A surface rich in arginine and lysine, broken by small nonpolar patches, poses a twofold chemical problem: a binder must complement long, flexible, positively charged side chains while finding enough hydrocarbon to pack against. Such a site on a bacterial uracil-DNA glycosylase, the enzyme that removes uracil from DNA, was the target for a 69-residue helical minibinder. All structures, and all effects on binding, came from computational prediction and assessment of the interface rather than from measurement.

Target sequence: MKPEDEPYALRSPDEKTRRMKLLGQPHMEPLVRYLEDIKVEHHEKDPPHFDPCDGGINARVLFLLEAPGPKAVSSNFISRNNPDPTARNMCRFLQDAGIQRSDSVLWNIVPWYVGDGSRIRAVNNNDIIQAAPYLKELIALLPELKVIALVGKKAQSAQKYIRELSNLPLIHTHHPSARVFNVWPHKRKEMSEQLAEIAEIINGRESGQNL

Starting binder sequence: NEDEEDVEEEYEKMSLEQLMEDYRQIREFMRSGNSTPAVQRQFRILKRALREYAADGDDSEIIAAILAQ

The predicted pose of the binder on its target:
Amino acid sequence: MKPEDEPYALRSPDEKTRRMKLLGQPHMEPLVRYLEDIKVEHHEKDPPHFDPCDGGINARVLFLLEAPGPKAVSSNFISRNNPDPTARNMCRFLQDAGIQRSDSVLWNIVPWYVGDGSRIRAVNNNDIIQAAPYLKELIALLPELKVIALVGKKAQSAQKYIRELSNLPLIHTHHPSARVFNVWPHKRKEMSEQLAEIAEIINGRESGQNL
Amino acid sequence: NEDEEDVEEEYEKMSLEQLMEDYRQIREFMRSGNSTPAVQRQFRILKRALREYAADGDDSEIIAAILAQ
């Protein structure tokens, strides 16, 4: 496993700097411009970047969580390599499912941090409504996209809005947080099964070769 | 252990609304007969996070009322 693919790799200032330099790559350029447009329209909202180590515009699966967490704000990336337990678990689950980084992108229903400056708050319906035009634009920037994964109950609550934006398959997965799995350990196996369904879709005709 | 440290880290970052929702859900889960040692340990960690939240802010009376139940 490459150092940059390890859980918690973004605790390293050198890794943060390295990824900032990668934002200029072709798979990332349209997504960087997309975020600049959000910033111009909503100057008080400063979304973290998409992770250049992931698929960017080449992604075949879009994983939607709720909103950026504190470690994504501090690293400036929405990344499976952020130094928090949810990101670590997501990193491990995606690797075990055989979902390549080049085929995937992690994002959020609401692209920007929500909160009052001291702690985050839960995303509400008004936040989802404000974010929906940007989610529509994002989906249009991903021409290879085959499936959208709604990660956790809050992201899943937006399914009606997302269905209006896309006809792609929507697959629900559990939220990969430690607090969920410690109380409901059976959800680990269910999470693996949900990701296996996603892997089947993105590897479909190629993995299902005429036998 | 590692699982408890992970849960503590997650709770430290959660909003009051999220902490209260977890409190309600886990409490109902325990009251339904699912009060294992692991669930009990997590509930104690959650209650500590709520008390620390209450020490920091204006919601202390609401949190104290919830924890007294």

In the starting model, binder helix 1 lay across the target's Pro85, Ala178 and Arg179, while helices 2 and 3 met its Arg179 and Val183. Each round mutated the parent, meaning the best design so far.

Round 1 introduced Met14→Asp, and predicted affinity fell. The methionine, in the loop after helix 1, had rested against the target's Arg179, and the variant could not be placed reliably. Although aspartate complements arginine in charge, it probably could not replace the packing of a long nonpolar side chain.

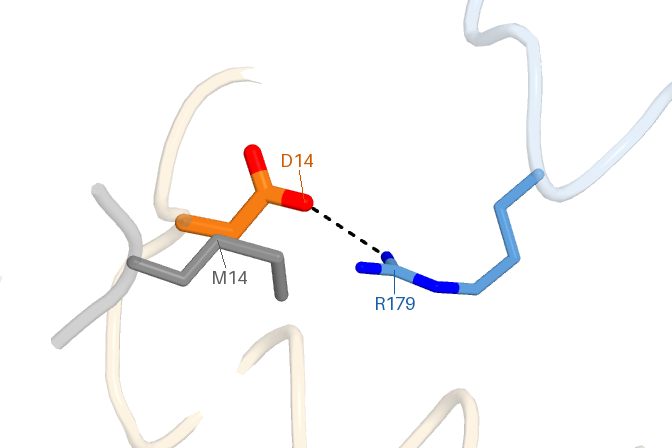
Met14→Asp beside target Arg179, with the old side chain in gray, the new one in orange and target residues in blue. Only one of the repeated predictions is pictured each time, with dashes for its possible hydrogen bonds; the description keeps to bonds found in a majority of the models.

With Asp3→Glu + Tyr11→Phe in round 2, the ranking was essentially unchanged and the parent was retained. On helix 1, either acid at position 3 only grazed the target's Asn182, and phenylalanine lay against its Arg179 as tyrosine had. The hydroxyl therefore appeared dispensable.

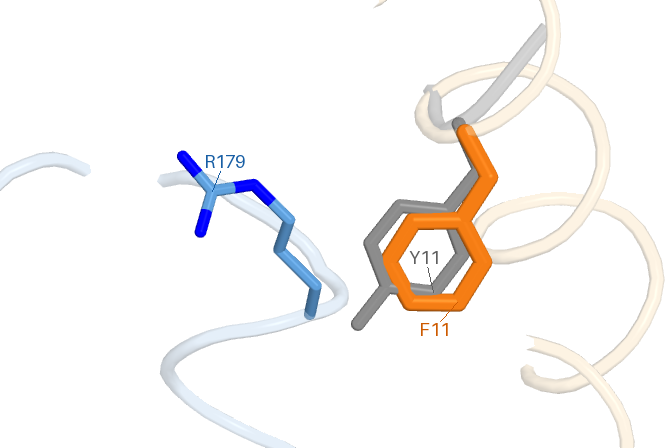
Tyr11→Phe beside target Arg179.

Round 3 combined Glu10→Ser + Gln42→Asp and ranked far worse. Glu10, on helix 1, had hydrogen-bonded to the target backbone at Ala178 and Arg179, and Gln42, on helix 3, to that of Arg179. No dependable binding mode emerged. The shorter side chains may have failed to reach the backbone, but their effects could not be separated.

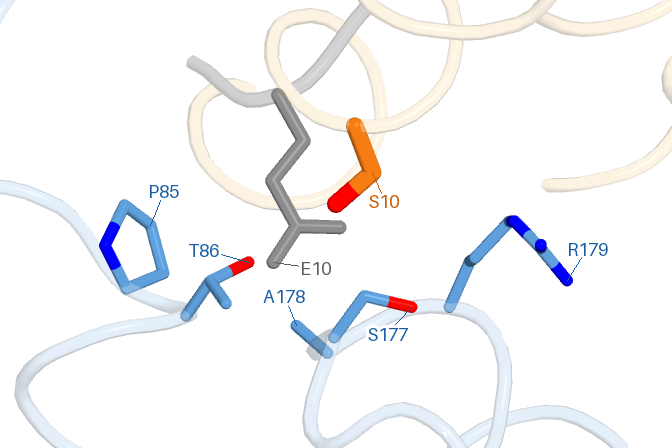
Glu10→Ser with target Pro85, Thr86, Ser177, Ala178 and Arg179.

After Ser15→Thr + Gln42→Arg in round 4, the modelled interface deteriorated severely, leaving the binder's position uncertain. Loop residue Ser15 had touched the target's Arg121, while Gln42 had fitted against its Arg179, Asn182 and Val183. A bulky cation beside that Arg179 was a plausible cause, although the threonine could also have contributed.

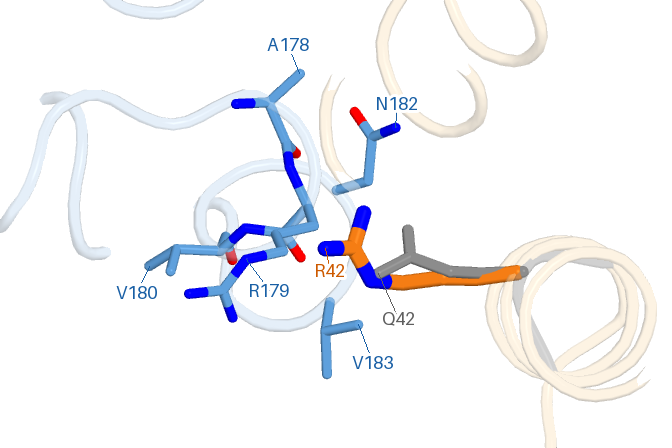
Gln42→Arg, laid onto the parent's pose, with target Ala178, Arg179, Val180, Asn182 and Val183.

Round 5 introduced Lys13→Glu, and predicted affinity rose. At the end of helix 1, glutamate preserved the lysine's contact with the target's Pro70 and added a salt bridge to the adjacent Lys71. Replacing a like charge with an opposite one probably explained the gain, and this variant became the parent.

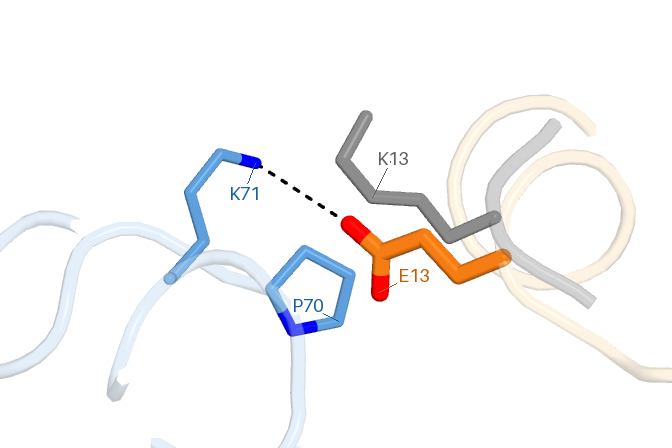
Lys13→Glu with target Pro70 and Lys71.

Val7→Ile, in round 6, ranked better and was carried forward. Valine on helix 1 had covered the target's Ala178 and Arg179; isoleucine, larger by a methylene group, reached its Asn182 as well. The binder's Glu10 also settled against target Arg179, suggesting a closer fit along this stretch.

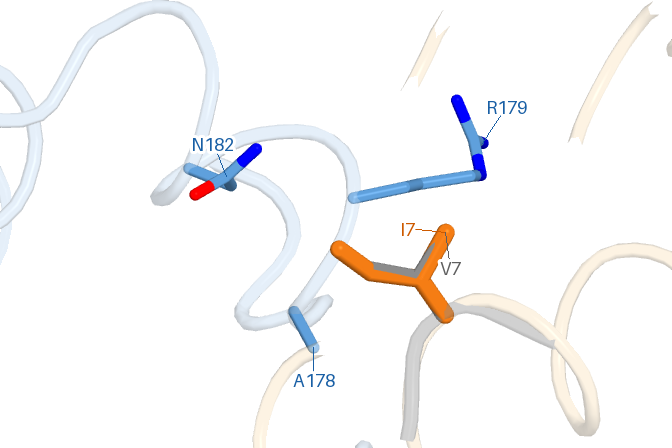
Val7→Ile with target Ala178, Arg179 and Asn182.

Round 7 paired Glu10→Asp + Glu17→Ala, which left predicted affinity about level and was not adopted. Aspartate kept the hydrogen bonds to the target backbone at Ala178 and Arg179 but lost packing against its Pro85, Ser177 and Ala178, so the bonds seemed the more important feature. Position 17, on helix 2, only brushed target Ala122 in either form.

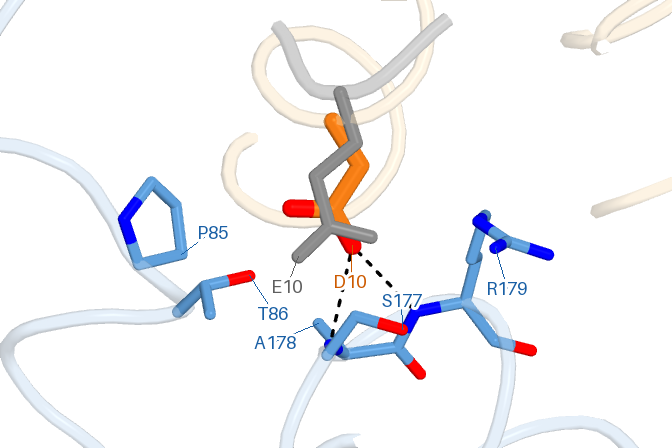
Glu10→Asp with target Pro85, Thr86, Ser177, Ala178 and Arg179.

In round 8, Ala38→Pro ranked alongside the parent and was set aside. This helix 3 position hydrogen-bonded to the target's Asn182 through its backbone. Proline preserved the bond, which may explain why the side chain mattered little.

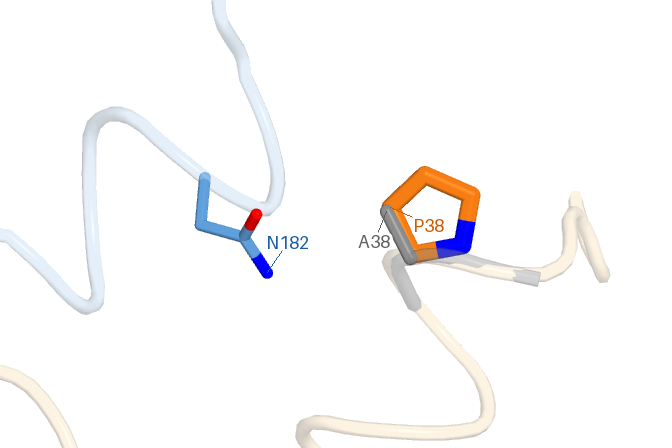
Ala38→Pro beside target Asn182.

Round 9 tested Asp6→Trp + Met14→Lys, and predicted affinity fell steeply, with no trustworthy complex obtained. Asp6, on helix 1, had leaned on the target's Pro85 and formed a salt bridge with its Arg88, a pairing tryptophan cannot make. Lysine placed a positive charge where methionine had met target Arg179. Either change could have been damaging.

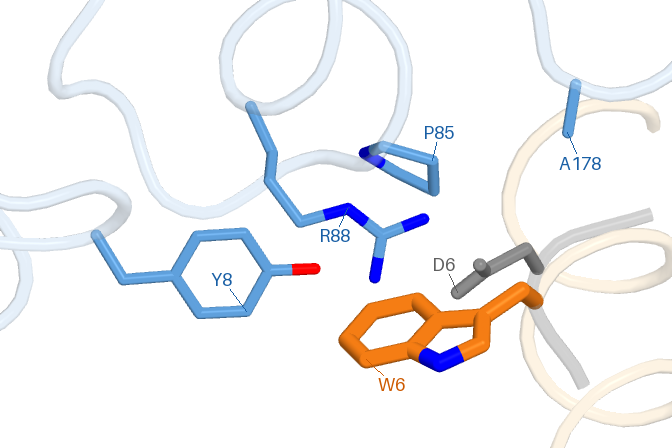
Asp6→Trp with target Tyr8, Pro85, Arg88 and Ala178.

Ser15→Asn followed in round 10 and ranked worse. Asparagine retained serine's packing against the target's Ile120 and Arg121 and added hydrogen bonding to the Ile120 backbone, while the backbone of binder Met14 bonded to target Arg119. These contacts did not explain the decline.

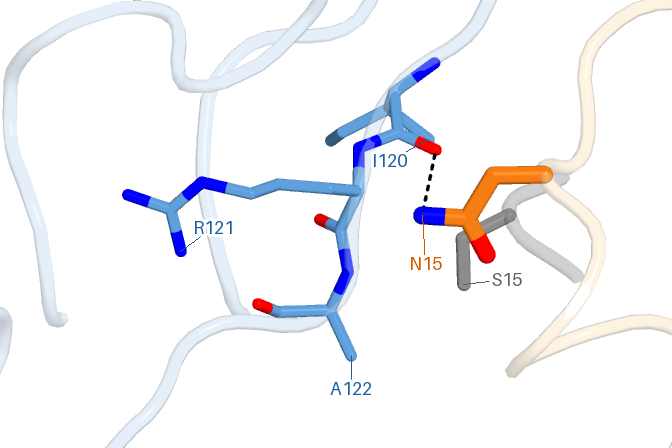
Ser15→Asn with target Ile120, Arg121 and Ala122.

Ser15→Gly, in round 11, made no appreciable difference to the ranking and was not kept. Serine's packing gave way to a main-chain hydrogen bond with the target's Ile120, and the backbones of binder Glu13 and Met14 engaged the same target loop. These gains may have balanced the losses, which included a salt bridge between binder Glu2 and target Arg88.

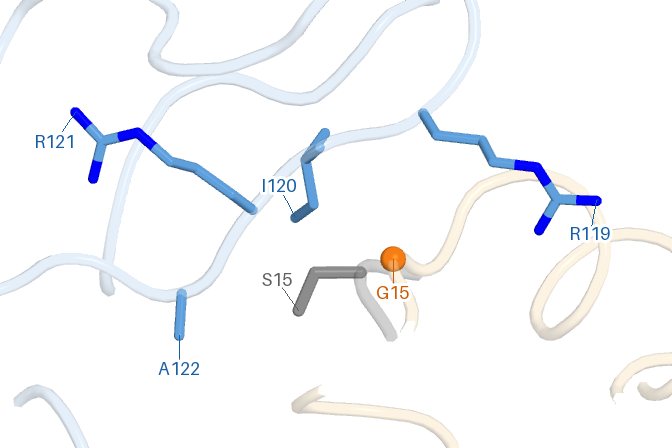
Ser15→Gly with target Arg119, Ile120, Arg121 and Ala122.

With Gln25→Glu + Phe29→His in round 12, the modelled interface improved, giving a new parent. On helix 2, Gln25 had scarcely reached the target's Lys153 and Trp184, whereas glutamate formed a salt bridge with the lysine and lay against the tryptophan. Histidine kept phenylalanine's ring contacts with target Val183 and Trp184 and added hydrogen bonds to the Val183 backbone and to Trp184. Both mutations thus combined polar pairing with packing, a likely source of the gain, though neither was tested alone.

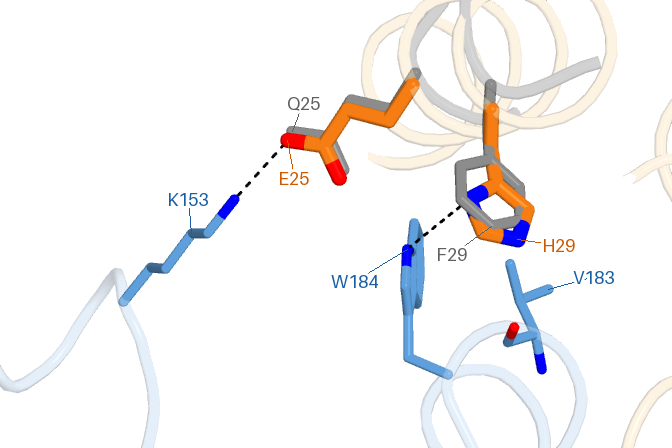
Gln25→Glu + Phe29→His with target Lys153, Val183 and Trp184.

Round 13 introduced Tyr53→Met; predicted affinity held steady, and the parent stood. The helix 3 tyrosine had made only glancing contact with the target's Arg119, and methionine found no lasting partner, so little was apparently at stake.

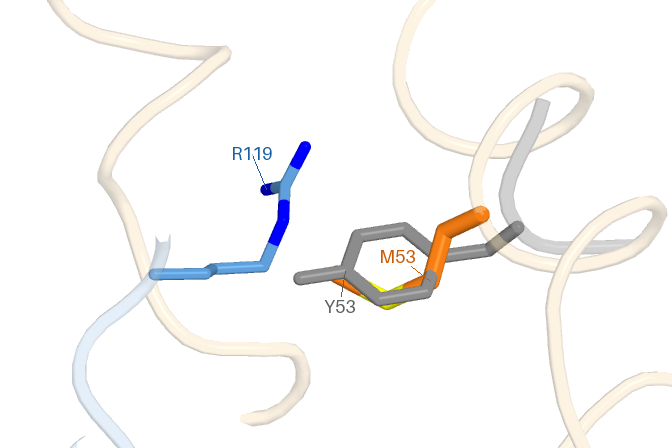
Tyr53→Met with target Arg119.

Tyr11→Glu, in round 14, ranked far worse. The tyrosine had lain against the target's Arg179, and without it the binder had no well-defined placement. Since phenylalanine had been tolerated, this position seemed to need a broad ring to pack against the arginine, for which an opposite charge was no substitute.

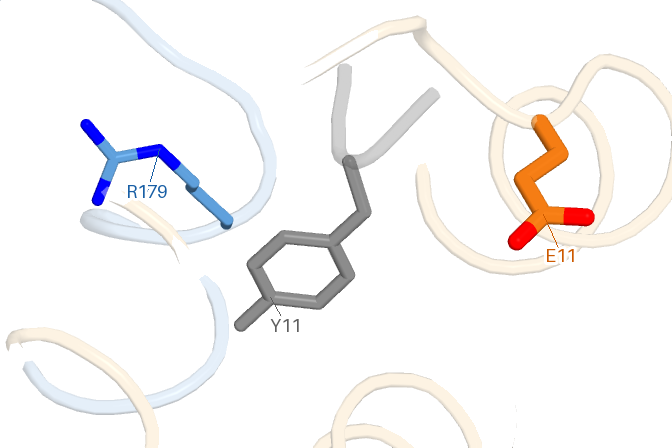
Tyr11→Glu, laid onto the parent's pose, beside target Arg179.

Under Ala49→Val in round 15, the modelled interface neither improved nor deteriorated appreciably, and alanine was retained. Neither residue at this helix 3 position made persistent contact with the target, so the added bulk presumably went unused.

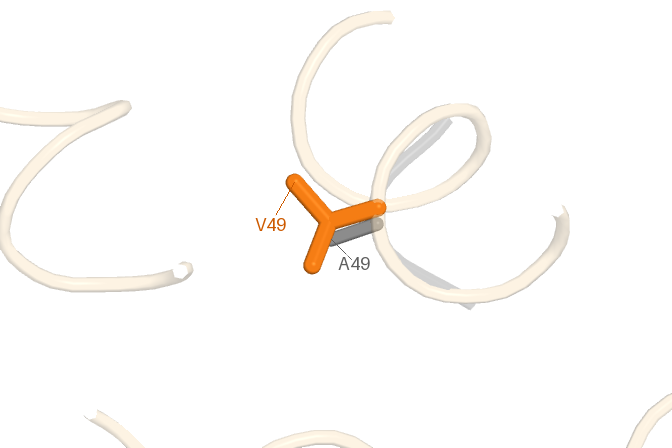
Ala49→Val, with no target residue near enough to be drawn.

Round 16 tested Glu12→Gln, which ranked about the same and was not taken up. Although its helix 1 neighbours met the target, position 12 had no stable contact before or after, consistent with its charge being unimportant.

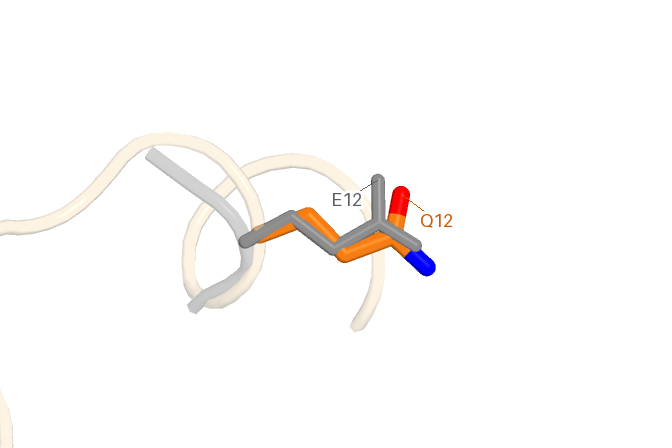
Glu12→Gln, with no target residue close enough to appear.

In round 17, Asp56→Glu left predicted affinity much as it was, and the parent remained. Either acid at this helix 3 position formed a salt bridge with the target's Arg119, whose flexible side chain probably accommodated the difference in length.

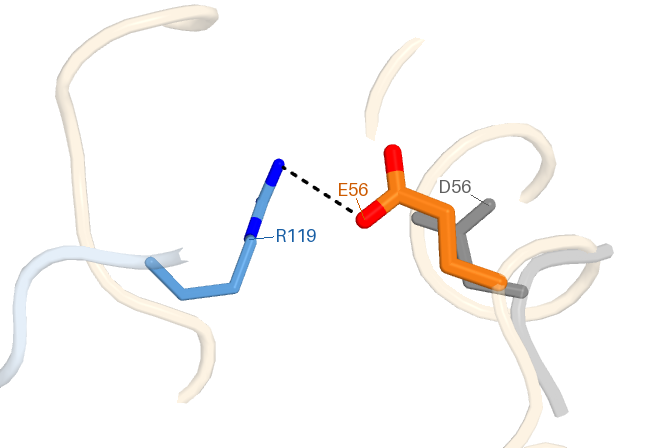
Asp56→Glu beside target Arg119.

The best design overall was that of round 12, which carried Val7→Ile + Lys13→Glu + Gln25→Glu + Phe29→His. It ranked far better than the starting design, and its interface was predicted with confidence.

Final binder sequence: NEDEEDIEEEYEEMSLEQLMEDYREIREHMRSGNSTPAVQRQFRILKRALREYAADGDDSEIIAAILAQ

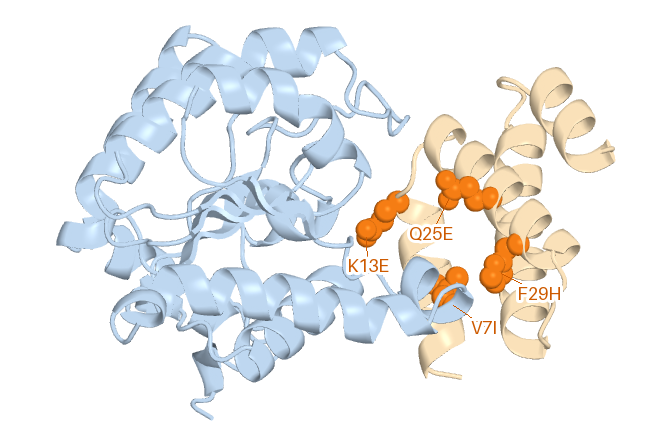
The whole final complex, with the target in pale blue, the binder in pale orange and the side chains that differ from the start as orange spheres.

Taken together, the predictions favored a binder that enclosed the target's Arg179 with packing side chains: isoleucine over valine at binder position 7, an aromatic ring at 11 and methionine at 14. Binder Asp22, never varied, supplied that arginine's salt bridge. The neighbouring target backbone was held by glutamate or aspartate at binder position 10 and glutamine at 42, although these were altered only in paired mutations.

Around this centre, the predictions favored acids facing the target's cations, with binder positions 6, 13, 25 and 56 meeting Arg88, Lys71, Lys153 and Arg119, respectively; only at 13 was the benefit isolated. The target's Val183 was covered by the binder's nonpolar Ile26 and Val39, and by a ring at 29 that could also form hydrogen bonds there and with target Trp184.

The changes to avoid were acids in place of the packing residues at 11 and 14, asparagine at 15 and, less certainly, charged residues at 42, serine at 10, tryptophan at 6 and lysine at 14. Mutations at the margins of the interface changed little, and extra backbone hydrogen bonds from the binder's loop did not raise predicted affinity. New charge pairs accompanied improvement where the existing packing was preserved.